# Substitutions in an antibody Fv against a DUF2007 protein

The target was a DUF2007 domain-containing protein from Chloroflexota.

Target sequence: MSWTYLITAPDQLIAEMWSELLSSYGVRARVRAGDTQSFLGVSAYPCRILVDEDDVDRAQELMKSELGVEFSDEP

Starting Fv, with heavy and light chains each numbered sequentially: VH: EVQLVQSGAEVKKPGESLKISCKGSGYIFRFALIGWVRQMPGKGLEWMGMIRVARDKTYYSEKFKVQVTISADKSISTAYLQWSSLKASDTAMYYCARPDLSGTGSLDYWGQGTLVTVSS VL: DIVMTQTPLSLSVTPGQPASISCRSSQSLVNSLGNSYLHWYLQKPGQSPQLLIYEASNRFSGVPDRFSGSGSGTDFTLKISRVEAEDVGVYYCMQYFQRPYTFGQGTKVEIK

Structure prediction before any mutation:
Amino acid sequence: MSWTYLITAPDQLIAEMWSELLSSYGVRARVRAGDTQSFLGVSAYPCRILVDEDDVDRAQELMKSELGVEFSDEP
Amino acid sequence: EVQLVQSGAEVKKPGESLKISCKGSGYIFRFALIGWVRQMPGKGLEWMGMIRVARDKTYYSEKFKVQVTISADKSISTAYLQWSSLKASDTAMYYCARPDLSGTGSLDYWGQGTLVTVSS
Amino acid sequence: DIVMTQTPLSLSVTPGQPASISCRSSQSLVNSLGNSYLHWYLQKPGQSPQLLIYEASNRFSGVPDRFSGSGSGTDFTLKISRVEAEDVGVYYCMQYFQRPYTFGQGTKVEIK
Repeated sequence: MSWTYLITAPDQLIAEMWSELLSSYGVRARVRAGDTQSFLGVSAYPCRILVDEDDVDRAQELMKSELGVEFSDEP
Repeated sequence: EVQLVQSGAEVKKPGESLKISCKGSGYIFRFALIGWVRQMPGKGLEWMGMIRVARDKTYYSEKFKVQVTISADKSISTAYLQWSSLKASDTAMYYCARPDLSGTGSLDYWGQGTLVTVSS
Repeated sequence: DIVMTQTPLSLSVTPGQPASISCRSSQSLVNSLGNSYLHWYLQKPGQSPQLLIYEASNRFSGVPDRFSGSGSGTDFTLKISRVEAEDVGVYYCMQYFQRPYTFGQGTKVEIK
């Protein structure tokens, strides 16, 4: 099991909502502070969502179909 | 198609209770945020608060925190705005609206509004 | 609370002429990723508000290209390149950066 970056959510509320959706479909997800340093005192800070490497495609598909989130995709 | 349909207009007296509704369709309601916006006659828009349906977690503007209760019943895809004791100053149009679930926070879908008139 | 200030509060425009509405926030609405949490709505007479522009500059689906948004930080502008009769109503900016979310006072646009 290898935690892989899925997407960055704009804040913790949204990150938790997205991870709850993924979990409801059996995709384990972790929410972590983003690689960009959060500015101390800001009320909104981006959060990374990580999933199992084997679940990345399924997670992206769920995010697209259920939430309308788009991922970069090169044909 | 996403739709938010609100309950009909209400005429009430001061001191009465009231619960108005906002029924969602065309999406998975339990993973939604549903917000409430007030518009007093001839005035602008005021964000009252919202509910995170999956966690039954409410967020209030401080101005409205003790004046109203926001709730939801996910089994019937319905959010509620409720007063325990109406005042004449509660006369307004009340809208429900759904923030974009992809994280922009824009209010993409609005209910038709519920006019509440509280006679003094 | 973040205060949103719109100017002008009222605008009377000859049909076919441009219009410009300013919105200023009391603090930056841009997160560390560069996302602007500023949206524009139009409320036509007797109707619910409808989304025009999201994240400062993106037109919502079905919005004519005569509407454009710009700005960053604390200063934002909505422009209508040619005002038409159907554009009459009250325009609101809204921030979704920090709870409680807040609207500007509104700008009433009329045809003269």

All structures and outcomes here were computed rather than measured, so they remain unverified predictions.

## Variant 1: Heavy phenylalanine 31 to serine

I'd call heavy phenylalanine 31 to serine a predicted loser for binding the target. In the starting design, this CDR-H1 ring lay against Glu20 and Leu21 on a target helix. With serine, no reliable bound arrangement emerged. A small polar side chain probably could not replace the ring's broad nonpolar surface.

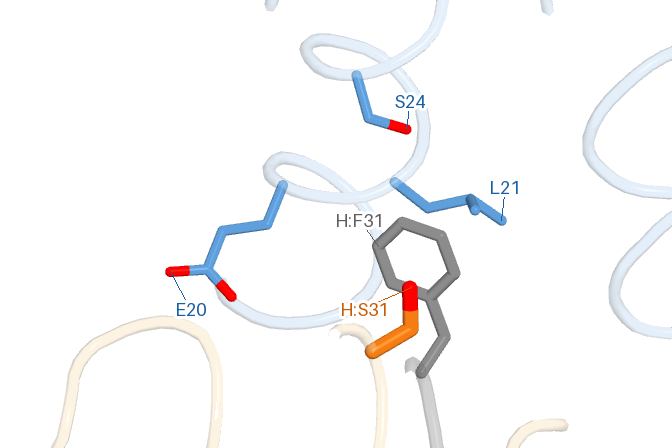
Heavy phenylalanine 31 (gray) to serine (orange), with target Glu20, Leu21 and Ser24 in blue. The close-ups each come from a single predicted structure, whose polar contacts are dashed; a bond that most other predictions lack is treated as absent in the text.

## Variant 2: Heavy leucine 101 to tryptophan

Heavy leucine 101 to tryptophan was expected to weaken binding. The leucine, in CDR-H3, rested on target Leu67 and made a backbone hydrogen bond to target Trp18. The variant could not be placed on the target with confidence. Tryptophan is also hydrophobic, but its rigid double ring may have fitted poorly here.

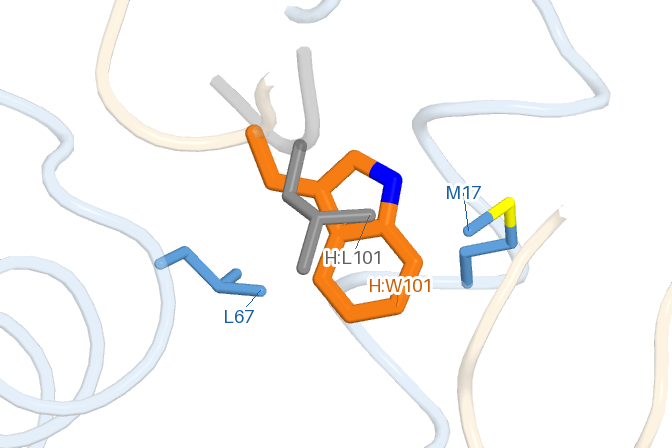
Heavy leucine 101 to tryptophan, laid onto the earlier design's pose, with target Met17 and Leu67.

## Variant 3: Heavy arginine 52 to lysine

With heavy arginine 52 changed to lysine, affinity was predicted to decrease. This CDR-H2 arginine formed salt bridges with target Glu16 and Glu20 and leaned on target Leu13. The lysine variant's placement was uncertain, leaving no contacts to explain the loss. Keeping the positive charge was apparently not enough to reproduce arginine's fit.

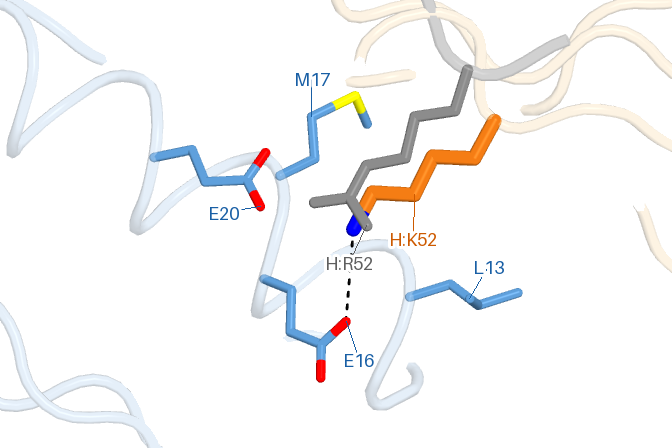
Heavy arginine 52 to lysine, with target Leu13, Glu16, Met17 and Glu20.

## Variant 4: Heavy serine 102 to glycine

Given heavy serine 102 to glycine, modelled binding stayed about level. The CDR-H3 serine sat against target Val69, whereas glycine only grazed target Trp18, Leu67 and Val69. Removing the side chain cost little, which suggests that its packing contributed little. The starting design remained the running best.

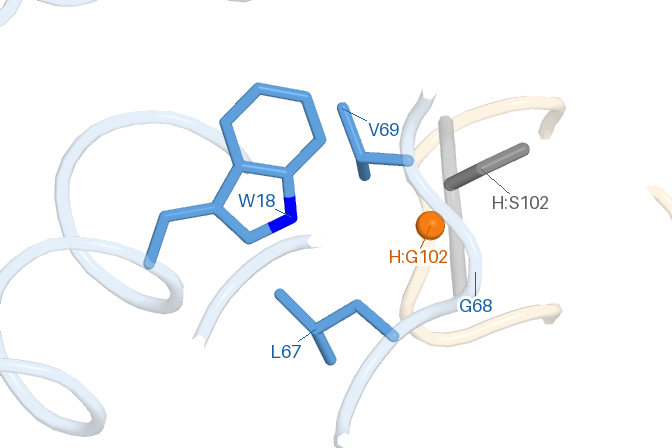
Heavy serine 102 to glycine, with target Trp18, Leu67, Gly68 and Val69.

## Variant 5: Heavy arginine 55 to glutamine

Against the running best, the heavy arginine 55 to glutamine variant lost on predicted affinity. The arginine gave CDR-H2 another salt bridge to target Glu20, and without it no dependable complex was modelled. Glutamine can donate hydrogen bonds but has no charge, so it was probably a weaker partner for this acidic patch.

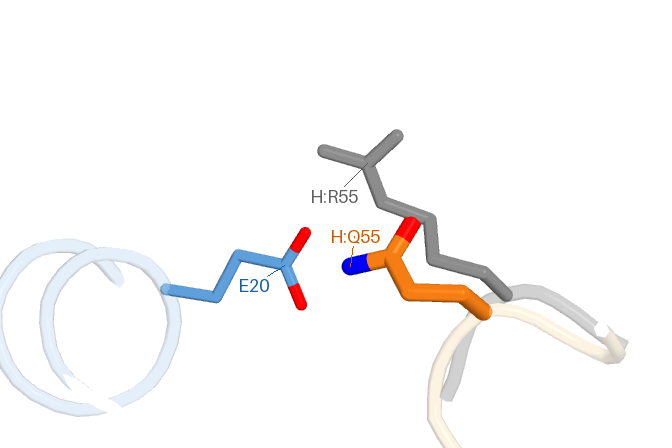
Heavy arginine 55 to glutamine, laid onto the earlier design's pose, with target Glu20.

## Variant 6: Heavy leucine 33 to isoleucine and heavy leucine 101 to valine

As a result of heavy leucine 33 to isoleucine and heavy leucine 101 to valine, computed affinity decreased. Heavy Leu33, in CDR-H1, had touched target Met17, and heavy Leu101 had touched target Leu67. The new contacts could not be established. Both replacements branch closer to the backbone and valine is shorter, so either might have spoiled the packing.

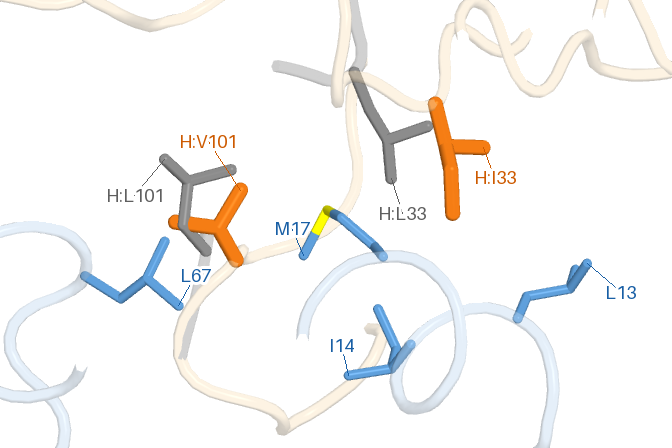
Heavy leucine 33 to isoleucine and leucine 101 to valine, with target Leu13, Ile14, Met17 and Leu67.

## Variant 7: Heavy arginine 52 to serine and light tyrosine 37 to phenylalanine

I'd call heavy arginine 52 to serine with light tyrosine 37 to phenylalanine roughly neutral for predicted binding. Serine gave up the arginine's salt bridges and packing, and heavy Leu33 lost contact with target Met17. In CDR-L1, phenylalanine kept the tyrosine's contact with target Pro10 and added target Ala44.

Elsewhere, heavy Arg55 gained packing and a salt bridge with target Glu16, and heavy Ile28 reached target Glu66. These gains may have offset the losses, with one arginine partly covering for another. Neither substitution was carried forward.

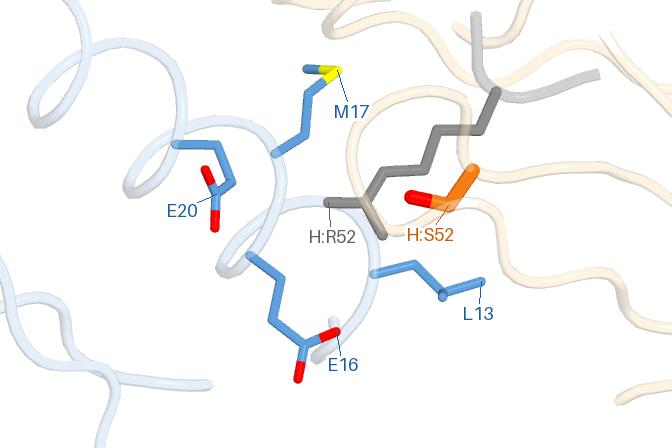
Heavy arginine 52 to serine, with target Leu13, Glu16, Met17 and Glu20.

## Variant 8: Heavy leucine 101 to tyrosine

Heavy leucine 101 to tyrosine was expected to weaken binding. Where leucine had engaged target Trp18 and Leu67, tyrosine yielded no trustworthy arrangement. Together with the tryptophan result, this suggested that the site preferred leucine's shape to a large ring.

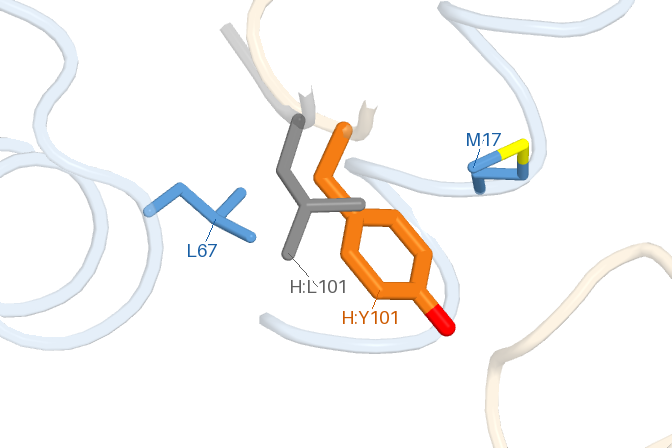
Heavy leucine 101 to tyrosine, with target Met17 and Leu67.

## Variant 9: Heavy alanine 32 to serine

With heavy alanine 32 changed to serine, affinity was predicted to increase. This CDR-H1 alanine had no consistent contact with the target, and serine merely brushed target Met17. So faint a contact does not explain the gain, although the added hydroxyl might have steadied the loop. This variant became the running best.

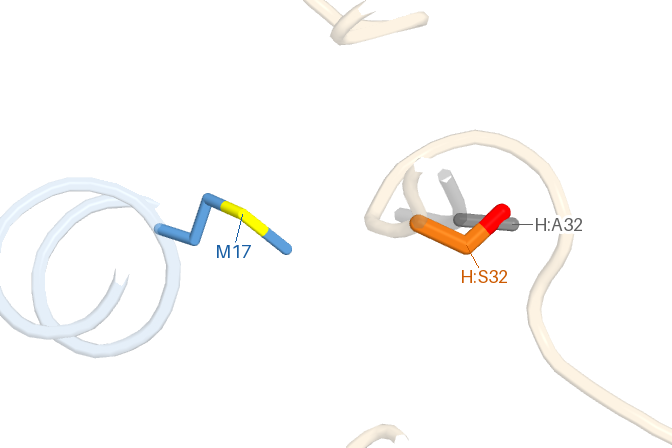
Heavy alanine 32 to serine, with target Met17.

## Variant 10: Heavy arginine 52 to histidine and heavy arginine 55 to aspartate

Given heavy arginine 52 to histidine and heavy arginine 55 to aspartate, modelled binding dropped sharply. In the running best, heavy Arg52 lay across target Leu13 and Met17 and paired with target Glu16 and Glu20, while heavy Arg55 also paired with Glu20. The variant had no convincing bound position. Histidine is mostly uncharged and aspartate is negative, so the pair probably traded attraction to these glutamates for repulsion.

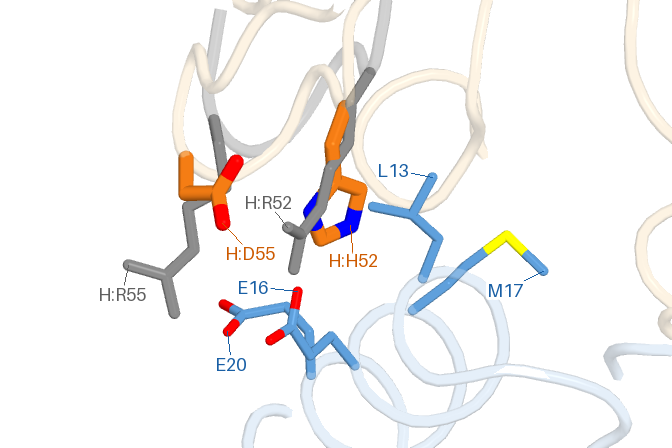
Heavy arginine 52 to histidine and arginine 55 to aspartate, with target Leu13, Glu16, Met17 and Glu20.

## Variant 11: Heavy alanine 54 to serine and light serine 32 to glycine

Against the running best, the variant with heavy alanine 54 to serine and light serine 32 to glycine won on predicted affinity by a wide margin. The CDR-H2 alanine had only skimmed target Glu20, but serine, whose hydroxyl suits a carboxylate, formed a hydrogen bond with it. In CDR-L1, light Ser32 had faintly touched target Pro46, and glycine made no lasting contact.

The new hydrogen bond is a plausible cause, but glycine may also have let its loop settle differently, and neither substitution was tested alone. Both joined the running best.

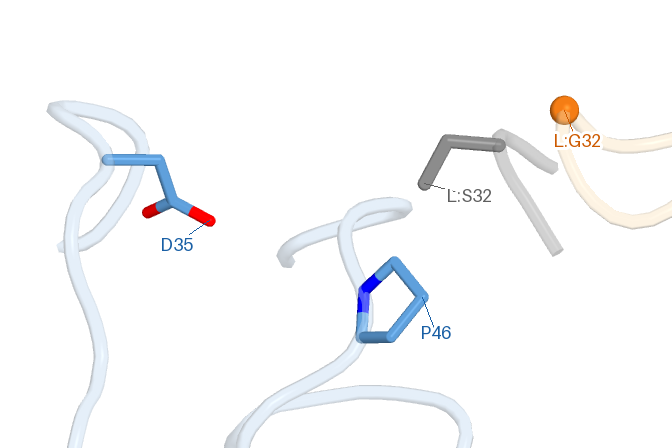
Light serine 32 to glycine, with target Asp35 and Pro46.

## Variant 12: Light tyrosine 37 to arginine

As a result of light tyrosine 37 to arginine, computed affinity increased. By this stage the tyrosine only grazed target Pro10, and arginine did the same, forming no salt bridge. However, nearby light Leu33 gained packing against that proline. The benefit may therefore have been indirect, through better seating of CDR-L1. The arginine was carried forward.

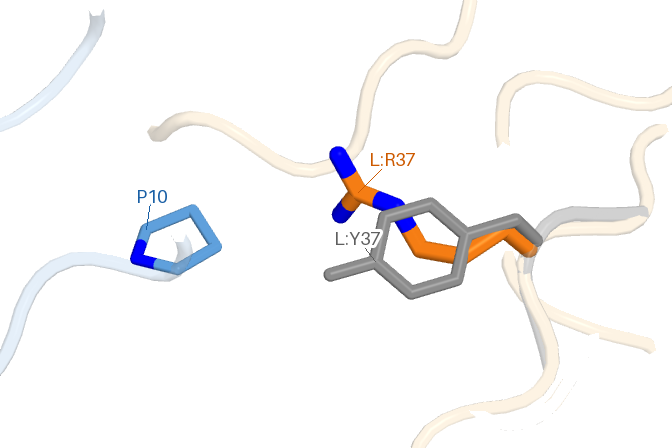
Light tyrosine 37 to arginine, with target Pro10.

## Variant 13: Heavy phenylalanine 31 to isoleucine and light arginine 37 to phenylalanine

I'd call heavy phenylalanine 31 to isoleucine with light arginine 37 to phenylalanine a big loser for predicted binding. Heavy Phe31 had covered target Glu20, Leu21 and Ser24, whereas isoleucine made only glancing contact with target Met17, Glu20, Leu21 and Leu67. Light Phe37 settled against target Pro10, but light Leu33 lost its contact there.

Heavy Arg52 also came away from target Met17, and a hydrogen bond between the backbones of heavy Ser102 and target Leu67 disappeared. Poorer coverage of the helix probably mattered, although the two substitutions' effects could not be separated.

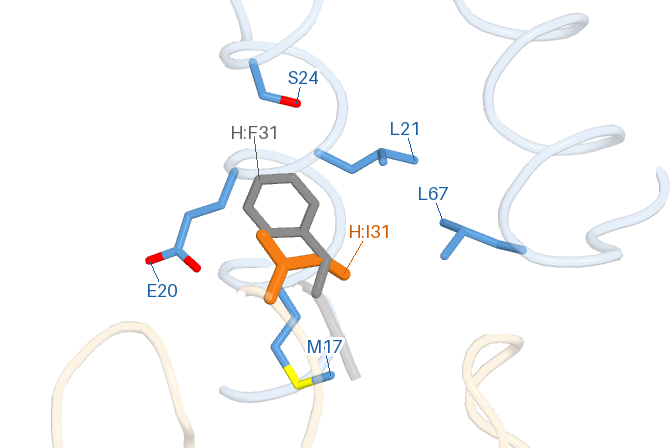
Heavy phenylalanine 31 to isoleucine, with target Met17, Glu20, Leu21, Ser24 and Leu67.

## Variant 14: Heavy leucine 101 to phenylalanine

Heavy leucine 101 to phenylalanine was expected to weaken binding greatly. Phenylalanine preserved both the backbone hydrogen bond to target Trp18 and the packing against target Leu67. Yet heavy Ile28 lost target Leu21, and heavy Ser102 lost its backbone hydrogen bond with target Leu67. Making room for the ring apparently disturbed other parts of the interface, a cost that its own contacts did not reveal.

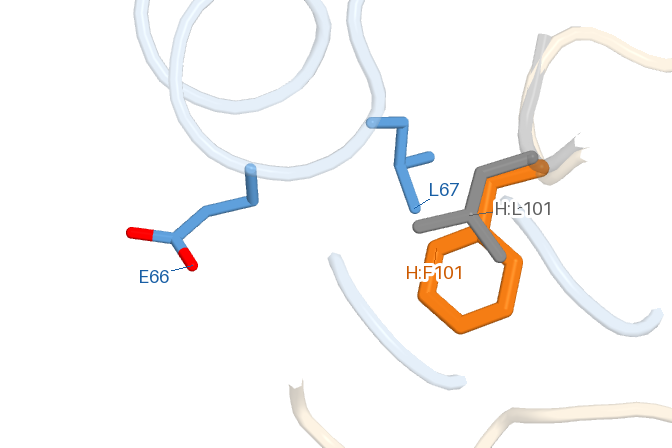
Heavy leucine 101 to phenylalanine, with target Glu66 and Leu67.

## Variant 15: Heavy phenylalanine 31 to leucine and light leucine 33 to tryptophan

Given heavy phenylalanine 31 to leucine and light leucine 33 to tryptophan, modelled binding dropped steeply. Heavy Leu31 still met target Glu20 and Leu21 but no longer reached Ser24. Light Trp33 kept the leucine's contacts with target Pro10 and Pro46 and spread onto Thr8 and Ala9 in a target strand.

Once again, heavy Ile28 parted from target Leu21, and the backbone bond between heavy Ser102 and target Leu67 broke. Either substitution could have shifted the fit, and tryptophan's wider footprint did not make up for the losses.

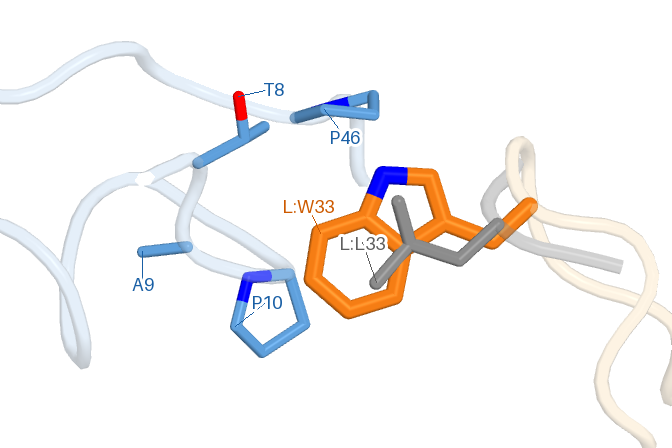
Light leucine 33 to tryptophan, with target Thr8, Ala9, Pro10 and Pro46.

## The resulting design

Variant 12 was the overall best, with a confidently modelled interface and far better predicted binding than the start. It carried heavy alanine 32 to serine, heavy alanine 54 to serine, light serine 32 to glycine and light tyrosine 37 to arginine.

Final sequence: VH: EVQLVQSGAEVKKPGESLKISCKGSGYIFRFSLIGWVRQMPGKGLEWMGMIRVSRDKTYYSEKFKVQVTISADKSISTAYLQWSSLKASDTAMYYCARPDLSGTGSLDYWGQGTLVTVSS VL: DIVMTQTPLSLSVTPGQPASISCRSSQSLVNGLGNSRLHWYLQKPGQSPQLLIYEASNRFSGVPDRFSGSGSGTDFTLKISRVEAEDVGVYYCMQYFQRPYTFGQGTKVEIK

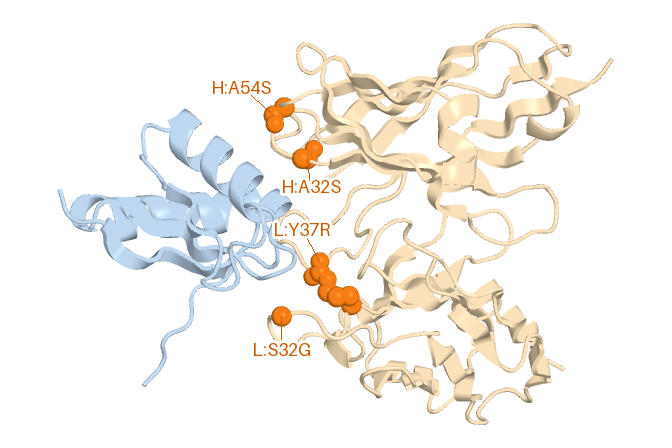
The whole final complex, with the target pale blue, the binder pale orange and side chains that differ from the start as orange spheres.

## What this target wants from a binder

The predictions favor positive charge and hydrogen-bond donors facing target Glu16 and Glu20, supplied here by heavy Arg52, Ser54 and Arg55. Around them they favor closely fitting nonpolar surfaces: heavy Phe31 and Ile28 on target Leu21, heavy Leu33 on target Leu13 and Met17, heavy Tyr59 on target Leu13, and light Leu33 on target Pro10 and Pro46. In CDR-H3, they favor leucine at heavy 101, with its backbone hydrogen bond to target Trp18, and an intact backbone bond from heavy Ser102 to target Leu67.

The predicted gains came from positions that had little or no target contact, favoring serine at heavy 32, arginine at light 37, and serine at heavy 54 together with glycine at light 32. The predictions argue against aromatic rings at heavy 101, smaller replacements for heavy Phe31, and removing the positive charge at heavy 55. Replacing heavy Arg52 was tolerated only in a variant where heavy Arg55 took over the bridge to target Glu16, and even lysine was a poor substitute.